Designing an antibody Fv against the DgcZ GGDEF domain

The target is the GGDEF domain of the Escherichia coli diguanylate cyclase DgcZ: LNLYLMLLDIDRFKLVNDTYGHLIGDVVLRTLATYLASWTRDYETVYRYGGEEFIIIVKAANDEEACRAGVRICQLVDNHAITHSEGHINITVTAGVSRAFPEEPLDVVIGRADRAMYEGKQTGRNRCMFIDE

The starting Fv, numbered sequentially along each chain: VH: QVQLVQSGAEVKKPGSSVKVSCKASGGIFDLITISWVRQAPGQGLEYLGEVEAYEGETNYNKKFKGRVTITADKSTSTAYMELSSLRSEDTAVYYCARSTDRVNARSNPMAYWGQGTMVTVSS VL: DVVMTQSPLSLPVTLGQPASISCRSSQSFLLTNLSRFINWFQQRPGQSPRRLIYKVSNRASGVPDRFSGSGSGTDFTLKISRVEAEDVGVYYCMQNAGLEWTFGQGTKLEIK

The predicted pose of the binder on its target:
């Protein structure tokens, strides 16, 4: 199996905080982390990378399988409301996926995934993009 | 109780401009995207573009690049579509439509529609 | 630009019988799996369009169970299991996978 890095960012998280408040924004972050961990395999680890970004290390046989995994995560987030004390909120994420080669520095791999994610944001958000370069 | 109410019919001369309003009520205006679609007599639906209400980000159909401007006014919960350099081919019913109240409004588009605004371009 | 091609363009249907409308995209959504961004609309005579289906197969609120959507890649289908008189109108597919959204040309459904 090959290693892949998936970088995810919550779409329009500033809007979440401005609309629902900071406390609900924090619930969204914690709940998403829990959901991502439950939606991934035992050997796939979910990391909080920044304020609203997550990294998932994925093992897949090829690029197409890695892309399908990213798309599945985006779909699950889109279709799975986040419950908080006063109701539900629906969010989406945009993901970028890049193959990770053993000899590459981590920041190079993250950089490729970030460019893929940026393209996803620029083309409509709520999607997973892949860069093989 | 979501409602989109558009401004009234317009008759315009070639070369002029038209600005159609779309007032949204019900729900949270900042969460929505307002799209504009037109339909010439006896013809199908044609997308013009959209604006997201929170920050005013727009996307336009390239066919109309340079002629269409779409804006949103948060203080009045109203979106506007302005089409310039009008031609007889622009005669159509112009619709606004909005997304549901979702953080990424583009994933759930055009859930509610306005009543349409007839724009007639004739000399 | 993604072109959405509907067939048939005219669909006479006997009341109570099933109907099926096809929509084909000029670009495959399979590799990026942007198939999620296919929508269907109904426009009854003299009315504004109404959304029936979003994300390929999700029925919009208030849409009867007899309407269903399916498909992937380039091929998408709207089905009506039992056509009723109120179903007369024009049906449009629409893709919003990219920034420039496109409609199919429409399918006029008539009772005959």
């Amino acid at each position: 199996l090959n290693l892949y890095l998936m970088l995810l960012d919550i779409d329009r998280f500033k809007l979440v905080n401005d609309t629902y408040g900071h406390l609900i924004g924090d619930v969204v972050l914690r709940t998403l982390a829990t959901y991502l961990a439950s939606w991934t395999r035992d050997y796939e680890t979910v990391y909080r990378y920044g304020g609203e970004e997550f990294i998932i290390i994925v093992k897949a046989a090829n690029d197409e399988e890695a892309c399908r995994a990213g798309v599945r995560i985006c779909q699950l987030v889109d279709n799975h409301a986040i419950t908080h004390s006063e109701g539900h909120i629906n969010i989406t994420v945009t993901a970028g996926v890049s193959r990770a080669f053993p000899e590459e520095p981590l920041d190079v791999v993250i950089g490729r995934a970030d460019r893929a994610m940026y393209e996803g944001k620029q083309t409509g958000r709520n999607r997973c993009m892949f860069i093989d370069e | 109780q979501v409602q989109l109410v558009q401004s009234g019919a317009e008759v315009k001369k070639p070369g002029s401009s038209v600005k159609v309003s779309c007032k949204a009520s019900g729900g949270i205006f900042d969460l929505i995207t307002i799209s504009w679609v037109r339909q010439a007599p006896g013809q199908g639906l044609e997308y013009l573009g959209e604006v997201e209400a929170y920050e005013g980000e727009t996307n336009y159909n390239k066919k109309f690049k340079g002629r269409v401007t779409i804006t949103a006014d948060k203080s009045t919960s109203t979106a506007y579509m302005e089409l310039s350099s009008l031609r007889s081919e622009d005669t159509a019913v112009y619709y606004c439509a909005r997304s549901t109240d979702r953080v990424n409004a583009r994933s759930n588009p055009m859930a509610y529609w306005g009543q349409g605004t007839m724009v007639t371009v004739s000399s | 630009d993604v072109v959405m091609t509907q067939s048939p363009l005219s669909l006479p249907v006997t009341l109570g019988q099933p109907a099926s409308i096809s929509c084909r995209s000029s670009q495959s959504f399979l590799l990026t799996n942007l198939s999620r961004f296919i929508n269907w609309f109904q426009q009854r005579p003299g009315q504004s369009p109404r959304r029936l289906i979003y994300k390929v197969s999700n029925r919009a609120s208030g849409v009867p169970d007899r309407f269903s959507g399916s498909g992937s890649g380039t091929d998408f289908t709207l089905k009506i299991s039992r056509v009723e008189a109120e179903d007369v109108g024009v049906y449009y597919c629409m893709q919003n996978a990219g920034l420039e959204w496109t409609f199919g040309q429409g399918t006029k459904l008539e009772i005959k």

All structures and binding effects here are computed rather than measured, so they may be mistaken.

1. Q: True or false: relative to the starting design, light-chain A97R in CDR-L3 is predicted to favor binding. A: False; it disfavors predicted binding, and the starting design remains the incumbent. Both residues hydrogen-bond to target R127 through their backbone, so the longer side chain adds no contact of its own. Placing a positive charge beside that target arginine may be the cost.

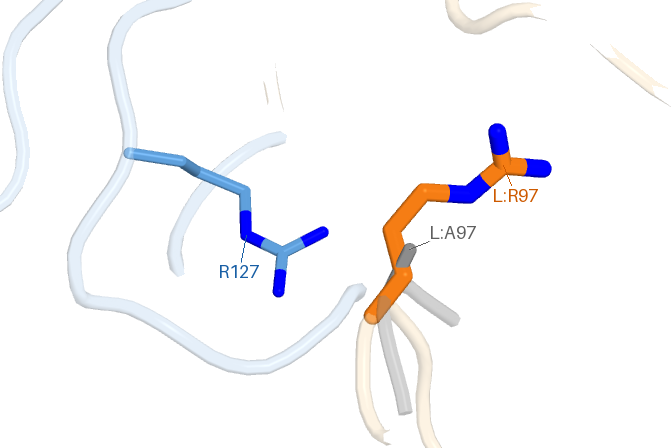
Light-chain A97R beside target R127, with the old side chain gray, the new one orange and the target blue. Here and below, any dashes link polar atoms that lie close in one sampled model; the text counts only contacts that most of the models share.

2. Q: Does the light-chain L99Y variant gain or lose predicted affinity compared with the incumbent? A: It loses predicted affinity. This CDR-L3 leucine rests against target T123. Tyrosine also reaches target G124, but heavy-chain E57 loses its salt bridge to target R125. The site may suit a smaller, wholly nonpolar side chain better.

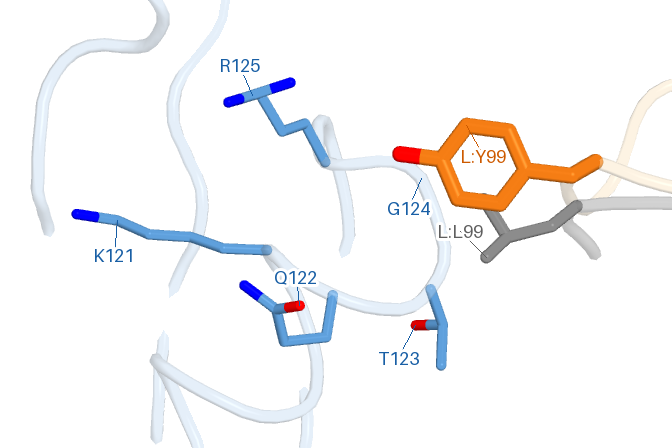
Light-chain L99Y with target residues K121 through R125.

3. Q: Say we put light-chain G98Q into CDR-L3. Gain, loss, or no real change in predicted binding? A: Probably a loss. Glycine only grazes target T123, while glutamine finds no lasting partner, and neighboring light-chain L99 comes away from T123. A side chain here may disturb the loop shape that positions the leucine.

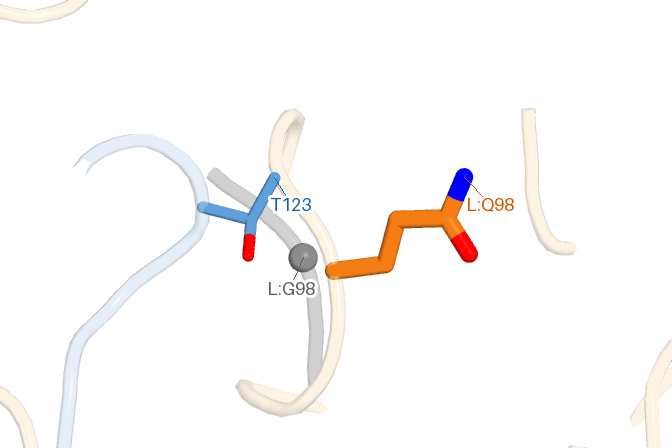
Light-chain G98Q near target T123.

4. Q: True or false: heavy-chain A105S in CDR-H3 is expected to favor binding over the incumbent. A: True; predicted binding improves, and the replacement is carried forward. Neither alanine nor serine touches the target steadily, so the contacts do not explain the gain.

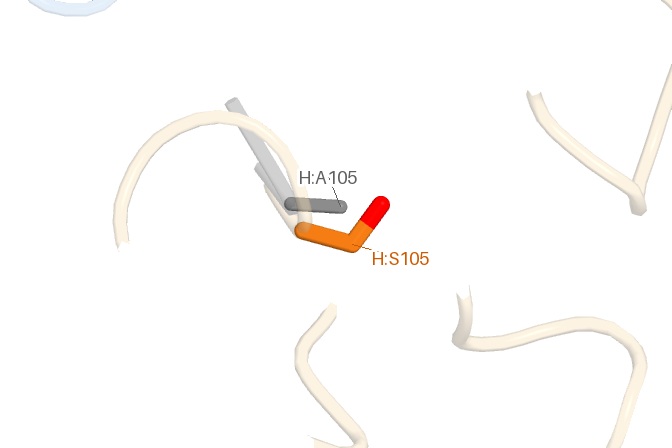
Heavy-chain A105S, with no target residue close enough to draw.

5. Q: Does heavy-chain L31K in CDR-H1 gain or lose modelled affinity against the incumbent? A: It loses by a large margin and is dropped. Leucine lies against L15 and T19 on a target helix. Lysine keeps T19 and both touches and hydrogen-bonds to target Y20, but gives up L15. The new bond apparently cannot repay swapping nonpolar cover for a charge on this patch.

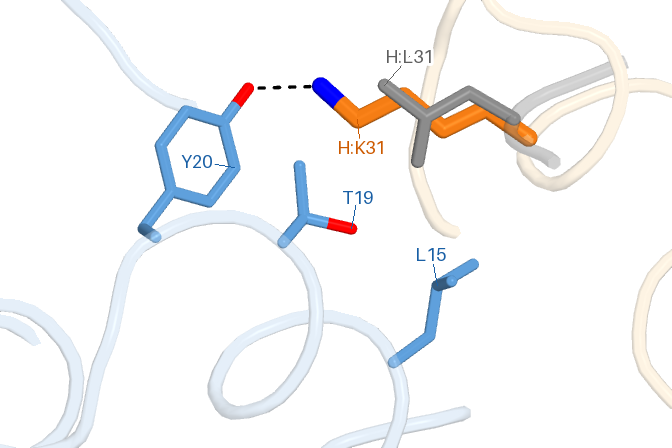
Heavy-chain L31K with target L15, T19 and Y20.

6. Q: Say we introduce heavy-chain L31F. Gain, loss, or no real change in computed binding? A: No real change, so leucine stays. Phenylalanine keeps target L15 and T19 and extends to Y20, while heavy-chain Y54 loses its hydrogen bond to target K14. Taken with step 5, this suggests that nonpolar character matters more here than exact shape.

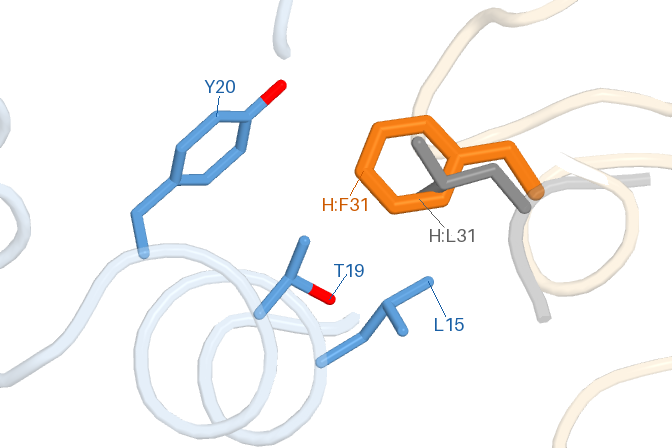
Heavy-chain L31F with target L15, T19 and Y20.

7. Q: True or false: heavy-chain T33D in CDR-H1 would favor predicted binding. A: False; predicted binding is essentially unaffected, and threonine stays. Neither residue has a persistent contact with the target, which may be why the added charge makes little difference despite shifts elsewhere in the interface.

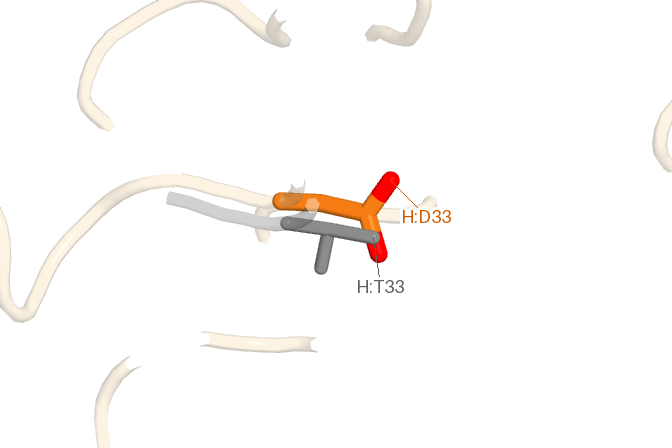
Heavy-chain T33D, with no target residue near enough to show.

8. Q: Does the light-chain L34W variant gain or lose predicted affinity? A: Neither; predicted affinity is conserved, and the incumbent stands. Leucine and tryptophan at this CDR-L1 position both lean on R127, in a target strand. The larger ring finds no further partner, so its extra surface seems to go unused.

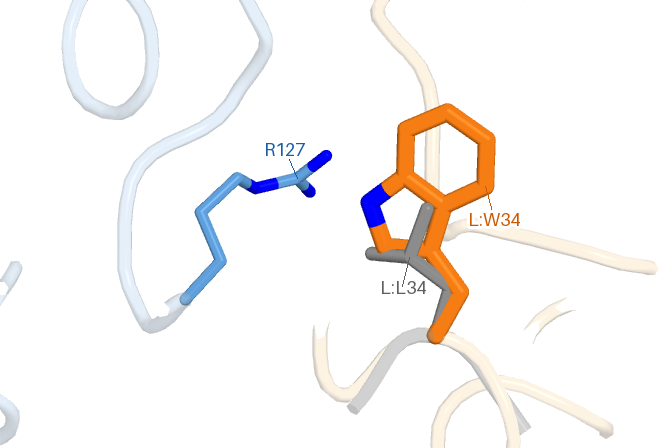
Light-chain L34W beside target R127.

9. Q: Suppose CDR-L1 carries light-chain R36N. Gain, loss, or no real change in modelled binding? A: No real change, and arginine is retained. In the incumbent it sits against Q75 on a target helix, and asparagine does the same. That contact appears to need neither arginine's length nor its charge.

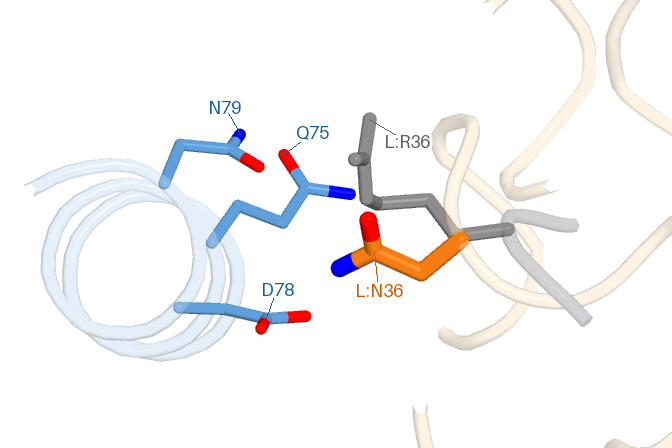
Light-chain R36N with target Q75, D78 and N79.

10. Q: True or false: heavy-chain N104S in CDR-H3 is predicted to favor binding. A: False; it is predicted to weaken binding. Asparagine nestles against target T92 and hydrogen-bonds to it. Serine touches target I91 and T92 but lacks that bond, perhaps because its hydroxyl cannot reach as far as the amide.

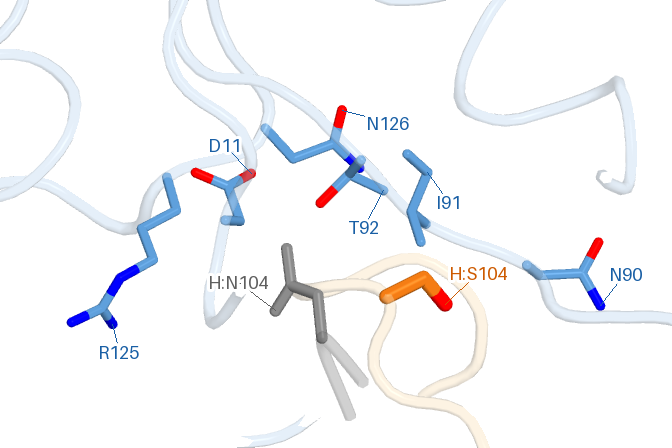
Heavy-chain N104S among target residues including N90, I91 and T92.

11. Q: Compared with the incumbent, does light-chain R36T gain or lose computed affinity? A: It probably loses. Threonine still meets target Q75, so the local contact does not explain the result. Elsewhere, heavy-chain E57 and V103 both lose hold of target R12. Since asparagine is tolerated, threonine's branching near the backbone is a likelier cause than the missing charge.

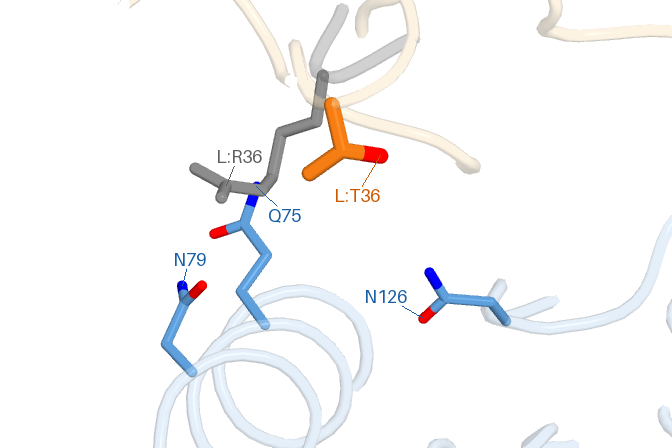
Light-chain R36T with target Q75, N79 and N126.

12. Q: Say we build in light-chain L99E. Gain, loss, or no real change in predicted binding? A: Loss. Where leucine sits against target T123, glutamate only brushes Q122 and T123. A carboxylate is costly to take out of water, and with no salt bridge to compensate, it is plausibly a poor substitute for nonpolar packing.

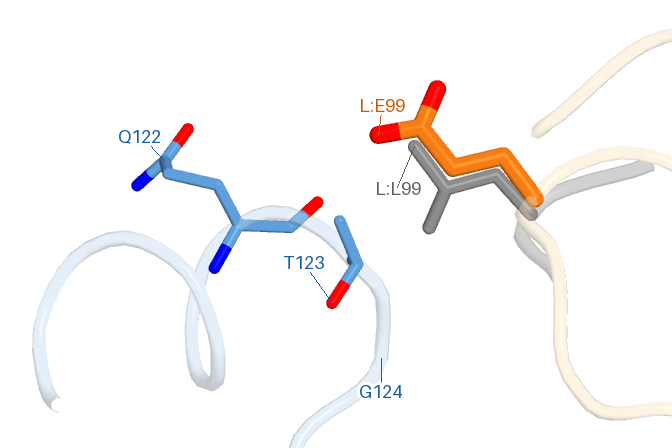
Light-chain L99E with target Q122, T123 and G124.

13. Q: True or false: light-chain L99H would favor modelled binding relative to the incumbent. A: Probably false; modelled binding likely weakens. Histidine preserves the contact with target T123, so merely touching that residue seems insufficient. Tyrosine, glutamate and histidine are all more polar than leucine, which points to a preference for an aliphatic side chain.

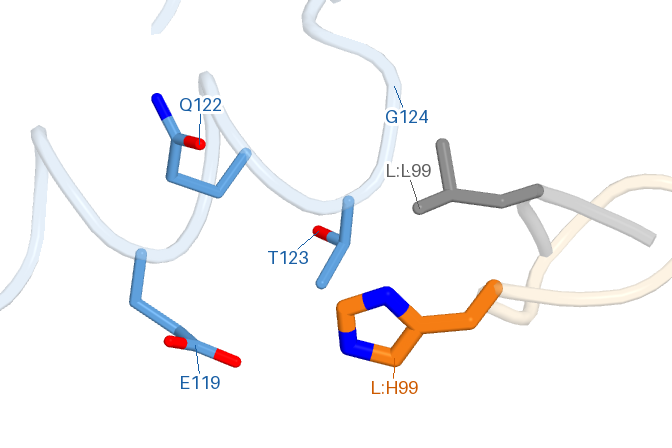
Light-chain L99H with target E119, Q122, T123 and G124.

14. Q: Does the light-chain R36S variant gain or lose expected affinity? A: Neither; expected affinity holds, and arginine stays. Serine trades packing against target Q75 for a hydrogen bond to it. Because serine also carries a hydroxyl, this supports the idea that threonine's probable setback comes from its shape.

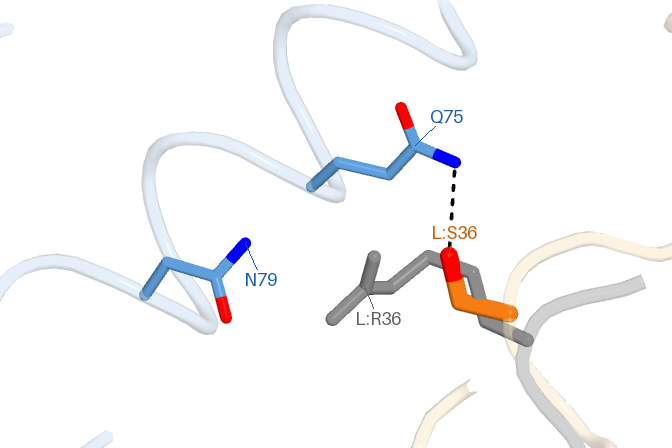
Light-chain R36S with target Q75 and N79.

15. Q: Say we engineer light-chain N33E into CDR-L1. Gain, loss, or no real change in predicted binding? A: A slight gain, and the replacement joins the incumbent. Asparagine touches V71 and Q75 on a target helix, whereas glutamate keeps only V71, so direct contacts do not account for the improvement. Attraction to nearby target R68 could contribute, although no salt bridge appears.

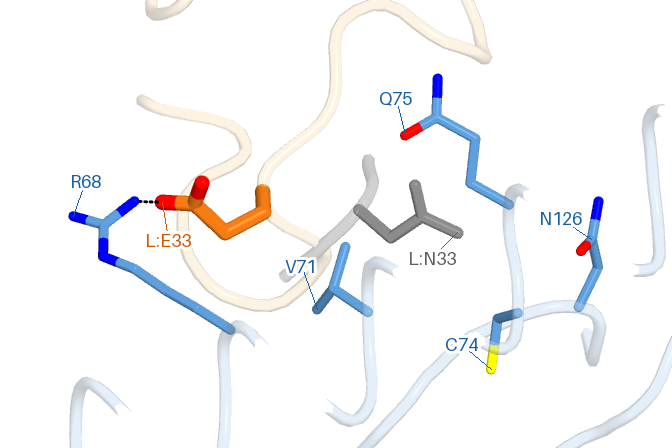
Light-chain N33E among target residues including R68, V71 and Q75.

16. Q: True or false: light-chain A97W in CDR-L3 is predicted to favor binding over the incumbent. A: True, and it is kept. Tryptophan preserves alanine's backbone hydrogen bond to target R127 and also packs against that residue. A broad, uncharged aromatic ring is a good partner for arginine, which may explain why it helps where the positive side chain of step 1 hurts.

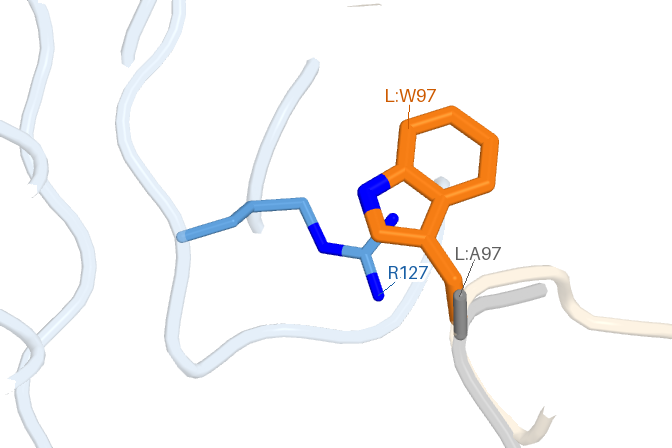
Light-chain A97W beside target R127.

The best design overall combines heavy-chain A105S with light-chain N33E and A97W, and is predicted to bind far better than the start: VH: QVQLVQSGAEVKKPGSSVKVSCKASGGIFDLITISWVRQAPGQGLEYLGEVEAYEGETNYNKKFKGRVTITADKSTSTAYMELSSLRSEDTAVYYCARSTDRVNSRSNPMAYWGQGTMVTVSS VL: DVVMTQSPLSLPVTLGQPASISCRSSQSFLLTELSRFINWFQQRPGQSPRRLIYKVSNRASGVPDRFSGSGSGTDFTLKISRVEAEDVGVYYCMQNWGLEWTFGQGTKLEIK

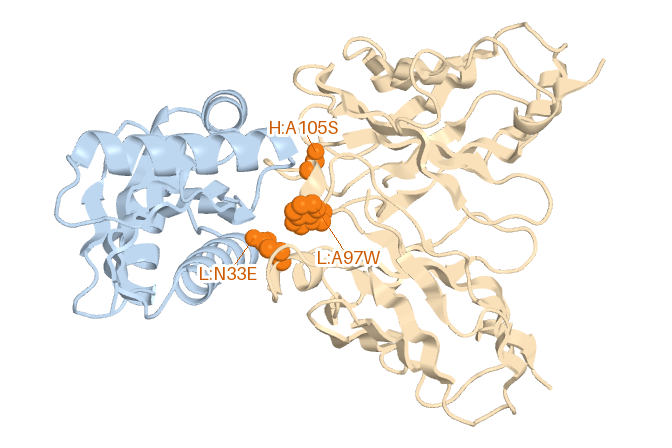
The whole final complex, with the target pale blue, the binder pale orange, and heavy-chain S105 and light-chain E33 and W97 as orange spheres.

The predictions favor a binder that pairs the target's charges and covers its nonpolar patches. In the final model, heavy-chain E52, E55 and E57 form salt bridges with target R12, and E57 also with R125, while light-chain R36 and K55 pair with target D78. Heavy-chain Y54 hydrogen-bonds to target K14 and D18, and heavy-chain V103 lies against target R12 and V16. Of these binder positions, only light-chain 36 is varied in the steps, and it accepts asparagine or serine but probably not threonine.

On the heavy chain, the predictions favor leucine or phenylalanine at 31 against target L15, asparagine at 104 to bond with target T92, and serine at 105, for reasons the contacts leave open. On the light chain, they favor tryptophan at 97 against target R127, leucine at 99 against target T123, probably glycine at 98 and, slightly, glutamate at 33. They argue against arginine at light-chain 97, polar or charged substitutes at light-chain 99, shortening heavy-chain 104 to serine and, most strongly, lysine at heavy-chain 31.